The target was the UPF0231 protein YPDSF_2941 from Yersinia pestis.

Target sequence: MDYEFLRDLTGQVLVKFSMGHEVIGHWLNEEIKGDLVKLDHIETAADGVRGSERQWQLPGHEYTLWLDGEEVMVRANQLDLDGDEMEEGMNYYDEESLCLCGLEDFLLVLKGYRAFITQ

Starting minibinder sequence: SEEELQRLISVLKALEANEDPIARQAFRGVRIAFREALVSGDPKEIEMALQFYESRKAKYEAFMARRAAQ

The predicted pose of the binder on its target:
Amino acid sequence: MDYEFLRDLTGQVLVKFSMGHEVIGHWLNEEIKGDLVKLDHIETAADGVRGSERQWQLPGHEYTLWLDGEEVMVRANQLDLDGDEMEEGMNYYDEESLCLCGLEDFLLVLKGYRAFITQ
Amino acid sequence: SEEELQRLISVLKALEANEDPIARQAFRGVRIAFREALVSGDPKEIEMALQFYESRKAKYEAFMARRAAQ
Repeated sequence: MDYEFLRDLTGQVLVKFSMGHEVIGHWLNEEIKGDLVKLDHIETAADGVRGSERQWQLPGHEYTLWLDGEEVMVRANQLDLDGDEMEEGMNYYDEESLCLCGLEDFLLVLKGYRAFITQ
Repeated sequence: SEEELQRLISVLKALEANEDPIARQAFRGVRIAFREALVSGDPKEIEMALQFYESRKAKYEAFMARRAAQ
């Protein structure tokens, strides 16, 4: 799982992931956006499920984060609309995106992200 | 091209502030494209992203108009 941290022309952070894990970057760029309090919350929740059967989720505006002691899932939120109420092109661009990764790999991403946004 | 950059920034801020779930879903790809164009700073990528936005906006407005007529 390869990723990089970038700053755009306005100084905002963009996280880009390699193919297969792009949704994690989109989630960071859309839901987190440098919010250290939210990062603390997520890391605390991860500690609470580590080594157990418990699960935790964080619904957002665009994406929902789900995790347990082993895995993390990030999934784009999807509205339940009639099949032809949106143009086909809109549905194509809004097709569900889902990414799975290991909990510890995900926490390493958050550690790197925190280090980048605080420099 | 400076005008296009400022327009892209202005539109991105408006799209990020929009809380309507339908609008957020409709423009998700546009926000992604805008953010990437802002990283590259390439005038062609900015122009292409703005063209993509106009296409998505037209489809979104047609969809919302049809839904309002029901």

All structures and binding outcomes were computed rather than measured.

The first round swapped binder lysine 59 to tryptophan in helix 3, where the lysine had only grazed target Gly89. With this swap, the binder was predicted to bind more readily, and it became the running best. Trp59 lay against target Gly89 and Met90, suggesting that its broad ring covered this patch better, although some contact with target Leu79 was lost.

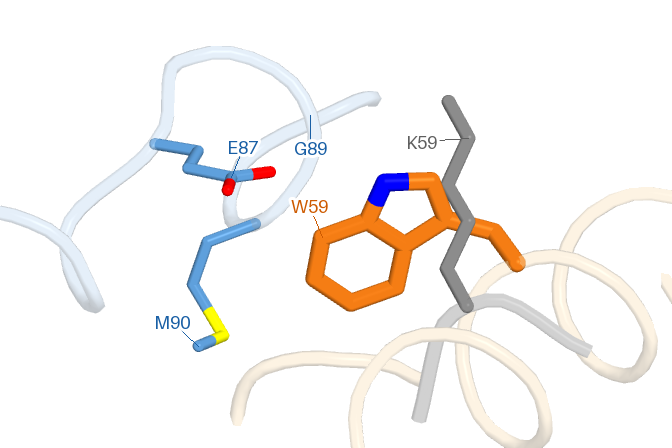
Lysine 59 to tryptophan beside target Glu87, Gly89 and Met90, with the old side chain gray, the new one orange and target residues blue. Only one of the repeated predictions is pictured each time, with dashes for its possible hydrogen bonds; the text goes by what most predictions agree on, which may be fewer bonds.

Round two paired glycine 29 to glutamine in helix 2 with tryptophan 59 to glutamine. The glycine had skimmed target Tyr93, and the tryptophan had covered Gly89 and Met90. With both in place, predicted binding was about as before, and the running best stood. Gln29 brushed target Gly89 and Glu96 while Gln59 leaned on Glu87, perhaps offsetting the missing ring.

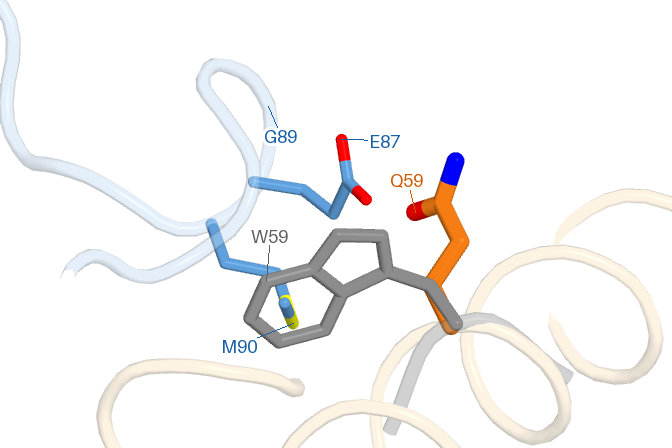
Tryptophan 59 to glutamine beside target Glu87, Gly89 and Met90.

Round three changed tryptophan 59 to leucine, again removing the ring from target Gly89 and Met90. According to the model, this likely diminished binding, so tryptophan stayed. Leu59 made no lasting contact, suggesting that hydrophobicity without reach was insufficient.

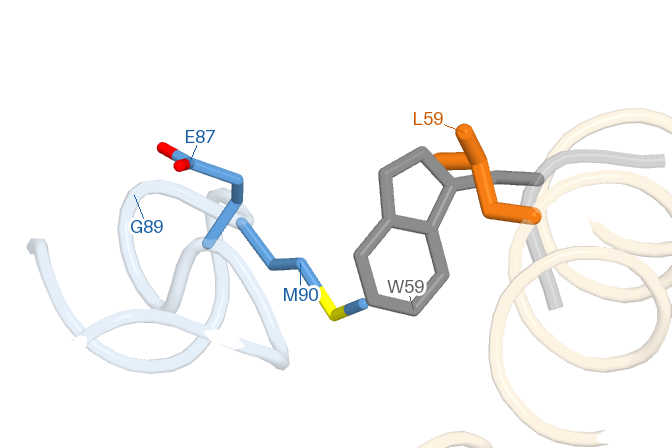
Tryptophan 59 to leucine beside target Glu87, Gly89 and Met90.

Round four combined glutamate 19 to methionine in a loop with arginine 56 to threonine in helix 3. The glutamate had grazed target His61; the arginine had hydrogen-bonded to the target backbone at Gly89 and Met90 and touched Tyr92. This binder was a far weaker predicted hit than the running best and was dropped. Met19 settled against target His61, but Thr56 lost contact and the binder shifted, possibly because threonine was too short to reach the backbone.

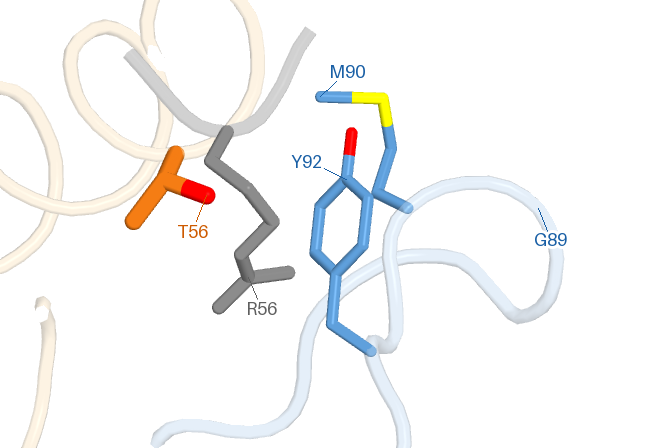
Arginine 56 to threonine beside target Gly89, Met90 and Tyr92.

Round five swapped arginine 28 to leucine in helix 2 and arginine 67 to proline in helix 3. The arginines had formed salt bridges with target Glu62 and Glu85, respectively. Judged against the running best, the modelled hold was looser, and neither swap was kept. Leu28 rested against target Glu30, Glu62 and Tyr63, while Pro67 made no stable contact. Lost charge pairing or proline's disruption of the helix could have been responsible.

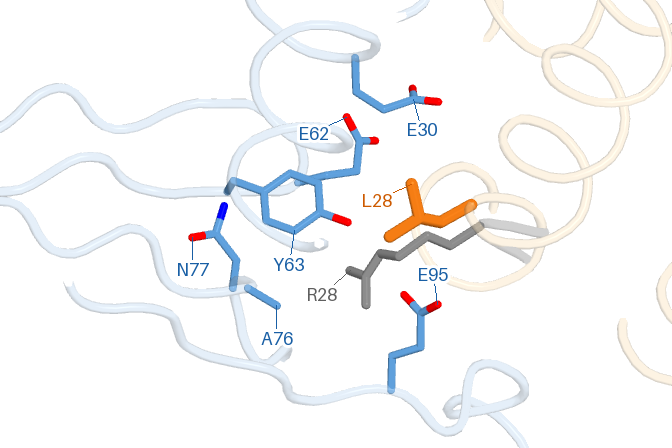
Arginine 28 to leucine beside target Glu30, Glu62 and Tyr63.

Round six turned to leucine 38 to phenylalanine in helix 2 and phenylalanine 52 to histidine in helix 3. The leucine had touched target Asp8 and shared a backbone hydrogen bond with Leu9; the phenylalanine had met target Tyr92. The pair greatly hurt predicted binding and was discarded. Phe38 contacted target Asp8 and Thr10 without that bond, His52 disengaged, and helix 1 lost contact with target Leu9 and Thr10. The bulkier residue 38 may have fitted this loop poorly.

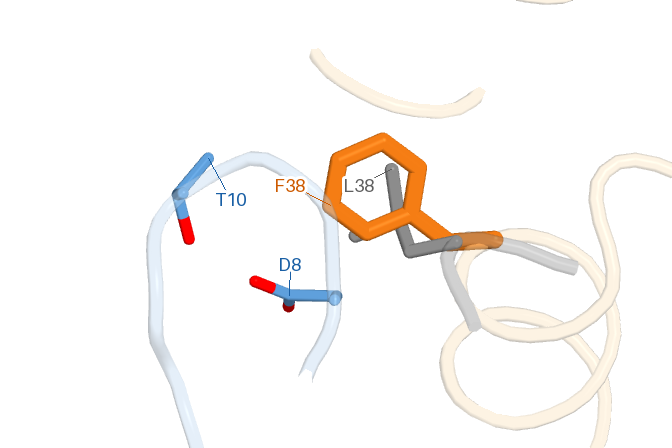
Leucine 38 to phenylalanine beside target Asp8 and Thr10.

Round seven joined arginine 31 to valine in helix 2 with arginine 56 to lysine. The former had paired with target Glu30 and Glu62, and the latter had bonded to the target's Gly89 and Met90 backbone. So modified, the binder was expected to bind about as before, leaving the running best unchanged. Both new residues made only faint contact, but a new salt bridge from binder Glu16 to target Lys33 may have compensated.

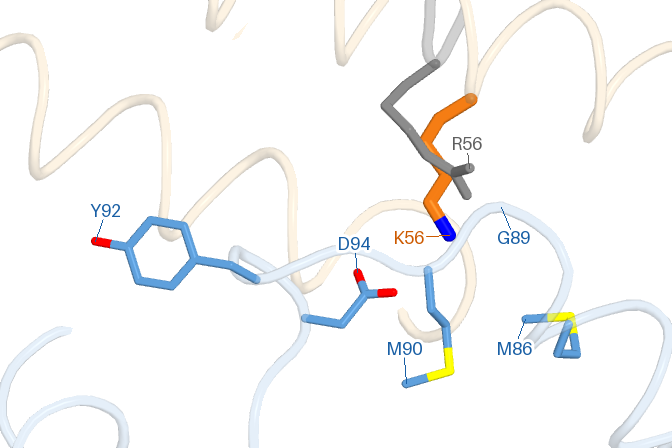
Arginine 56 to lysine beside target Gly89, Met90 and Tyr92.

Round eight swapped tryptophan 59 to arginine at its contact with target Gly89 and Met90. Once changed, the binder was predicted to bind more loosely, and tryptophan was retained. Arg59 merely brushed target Gly89, suggesting that a flexible cation was a poor substitute for the ring.

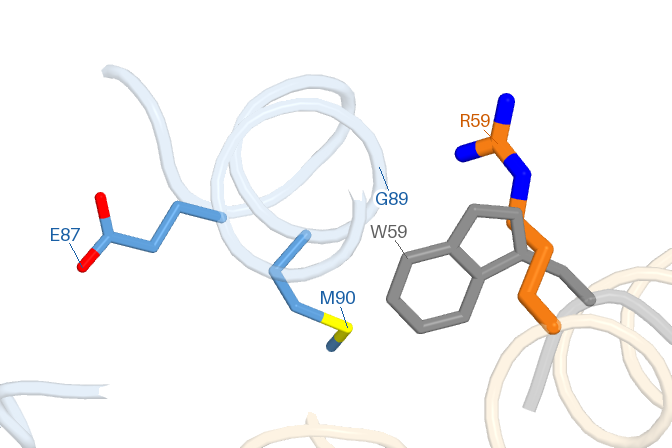
Tryptophan 59 to arginine beside target Glu87, Gly89 and Met90.

Round nine changed arginine 28 to lysine at the salt bridge with target Glu62. The model indicated that this likely reduced binding, so arginine remained. Lys28 skimmed target Glu62, Tyr63, Ala76 and Glu95 without bridging, perhaps lacking arginine's reach in this setting.

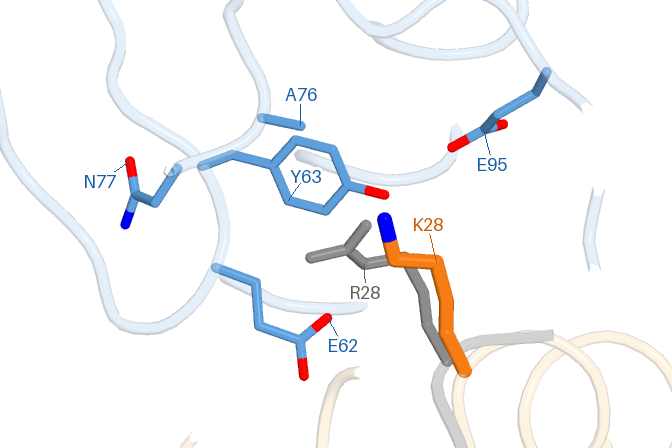
Arginine 28 to lysine beside target Glu62, Tyr63, Ala76 and Glu95.

Round ten combined glutamate 19 to aspartate, at the edge of target His61, with arginine 35 to threonine in helix 2. The arginine had lain against target Leu14 and formed a salt bridge with Glu30. The resulting binder was a much weaker computed hit and was set aside. Asp19 still grazed target His61, while Thr35 scarcely reached Leu14, making the lost bridge and packing the likelier cause.

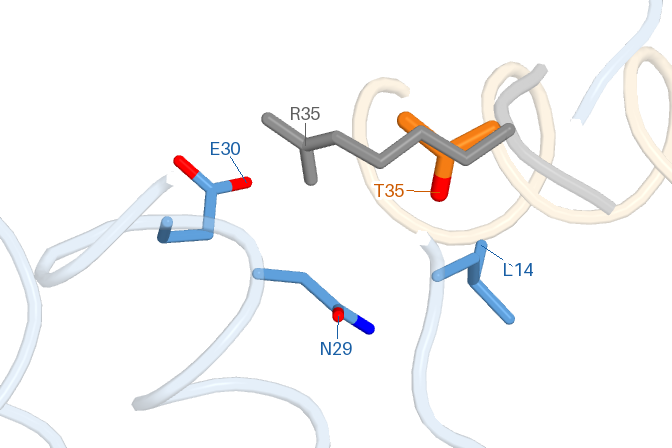
Arginine 35 to threonine beside target Leu14, Asn29 and Glu30.

Round eleven paired arginine 31 to lysine with tryptophan 59 to glutamine. The arginine had bridged target Glu30 and Glu62, and the tryptophan had covered Gly89 and Met90. Compared with the running best, the predicted hold was firmer, and both swaps were carried forward. Lys31 preserved the bridges, Gln59 lay against target Glu87 and Met90, and binder Pro21, Ala26 and Arg28 gained packing. The helices may have seated better, but neither swap was tested alone.

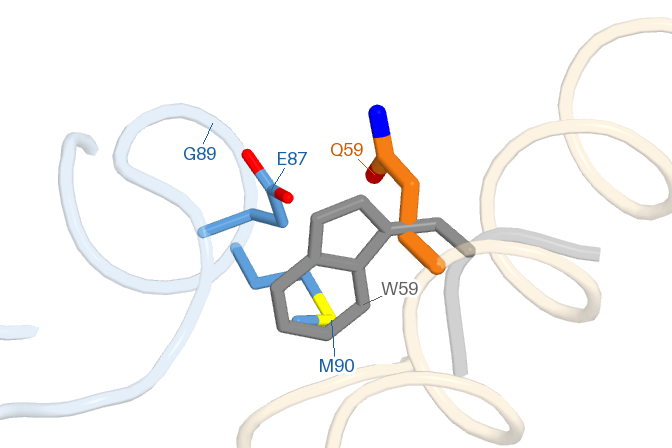
Tryptophan 59 to glutamine beside target Glu87, Gly89 and Met90.

Round twelve swapped arginine 28 to tyrosine. The arginine had engaged target Glu62 through both side chain and backbone and rested on Tyr63. The swap severely harmed predicted binding and was rejected. The binder could not be placed reliably, so no contacts were available to explain the result.

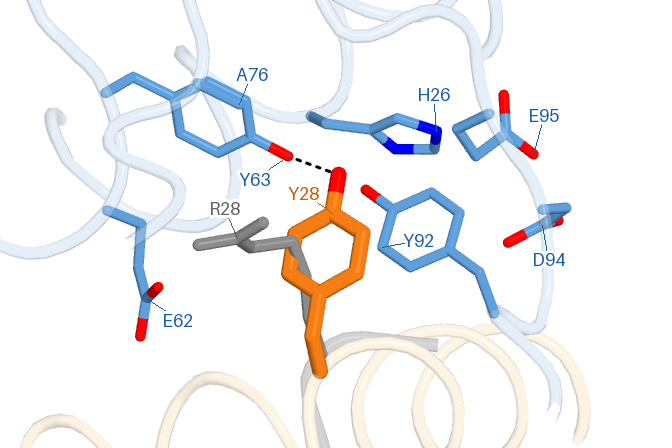
Arginine 28 to tyrosine beside target His26, Glu62 and Tyr63.

Round thirteen changed isoleucine 32 to arginine in helix 2 and arginine 67 to isoleucine. These had rested on target His26 and grazed Leu81, respectively. Carrying both, the binder was expected to bind far less readily and was not kept. Arg32 bonded to target His26 and Asp94, Ile67 made no lasting contact, and binder Arg24 lost its bridge to target Glu30. The longer residue 32 may have disturbed neighboring contacts.

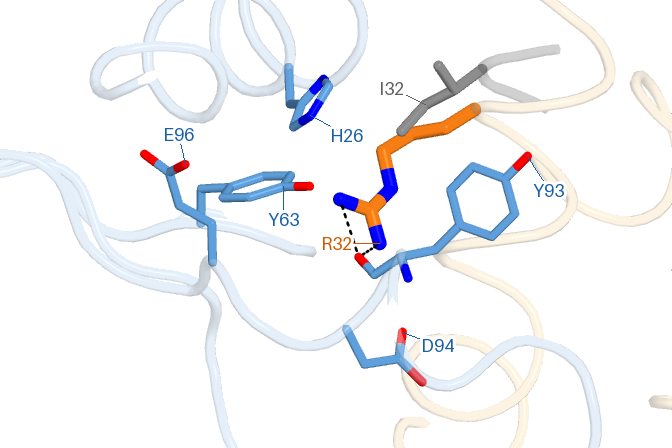
Isoleucine 32 to arginine beside target His26 and Asp94.

Round fourteen swapped alanine 26 to glutamine and isoleucine 32 to leucine, where helix 2 had touched target Met90 and His26. Once both were introduced, modelled binding was far looser, and the running best stood. Both contacts survived and Gln26 bonded to the target's Asn91 backbone, but binder Pro21, Ile22 and Arg24 lost interactions. Crowding at position 26 was plausible, though not isolated.

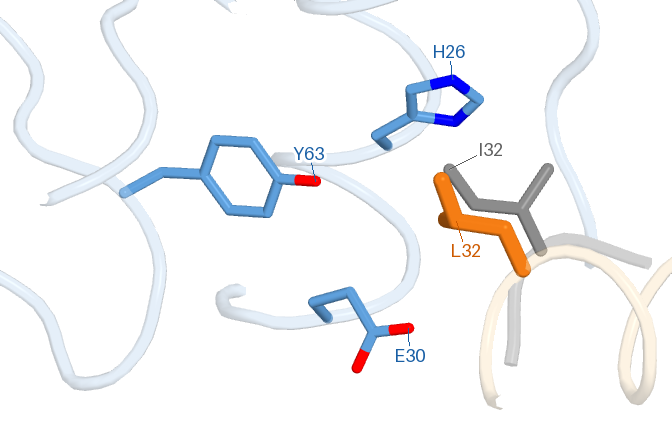
Isoleucine 32 to leucine beside target His26, Glu30 and Tyr63.

Round fifteen combined leucine 5 to isoleucine in helix 1 with arginine 28 to lysine. The leucine had touched target Leu9, and the arginine had engaged Glu62 and Tyr63. By the model's account, the pair likely had little effect, and it was not adopted. Ile5 only skimmed target Leu9, but Lys28 kept the bridge to target Glu62 and met Tyr92, which may explain why lysine was tolerated this time.

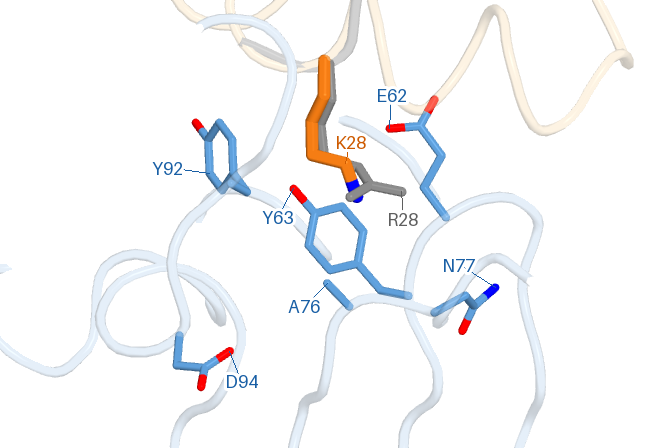
Arginine 28 to lysine beside target Glu62, Tyr63 and Tyr92.

Round sixteen paired glutamine 25 to glutamate with isoleucine 32 to lysine, both in helix 2. The glutamine had touched target Leu79 and Met86 and hydrogen-bonded to Asn91; the isoleucine had met target His26. Against the running best, the predicted hold was far looser, and both swaps were dropped. No dependable arrangement emerged, so a penalty for burying new charges remained conjecture.

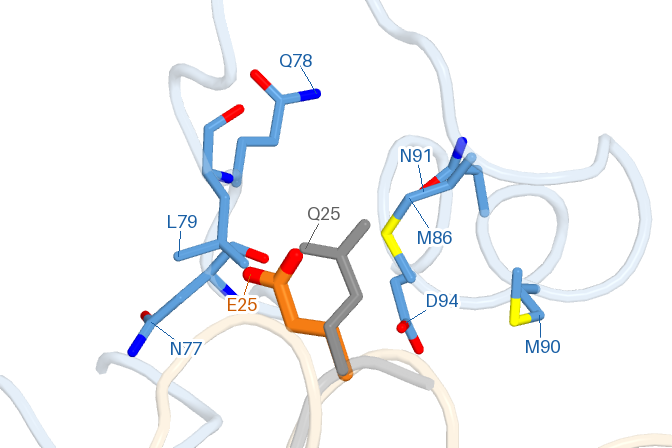
Glutamine 25 to glutamate, laid onto the earlier design's pose, beside target Leu79, Met86 and Asn91.

The overall best design came from round eleven and was predicted to bind far better than the start. Its net changes were arginine 31 to lysine and lysine 59 to glutamine.

Final sequence: SEEELQRLISVLKALEANEDPIARQAFRGVKIAFREALVSGDPKEIEMALQFYESRKAQYEAFMARRAAQ

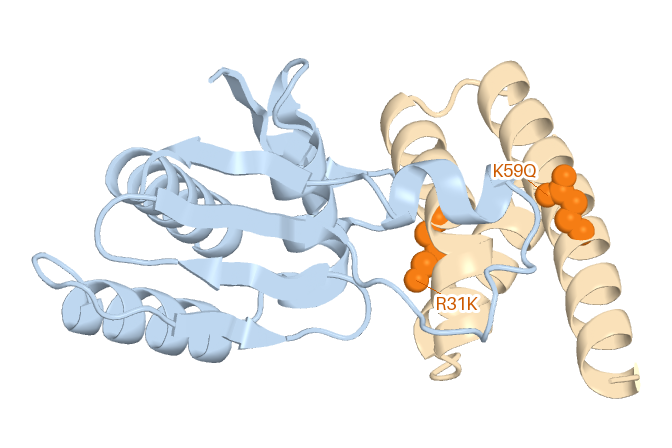
The final complex, with the target pale blue, the binder pale orange and side chains that differ from the start as orange spheres.

Overall, the predictions favored long, positive side chains at binder positions 24, 28, 31 and 35, facing target Glu30 and Glu62. Arginine was the most dependable choice at 28, while 31 was more tolerant. Around these charges, the favored design kept Ile32 against target His26, Leu38 at the target's Leu9 loop, Gln25 bonded to target Asn91 and a small Ala26 against target Met90. In helix 3, the predictions favored a long basic residue at 56, and tryptophan at 59 or, better, glutamine together with Lys31. They disfavored leucine or arginine at 59 and tyrosine at 28. On the less certain evidence of paired swaps, they also argued against shortening 35 or 56 to threonine, enlarging 26 or 38, and replacing Gln25, Ile32 or Phe52.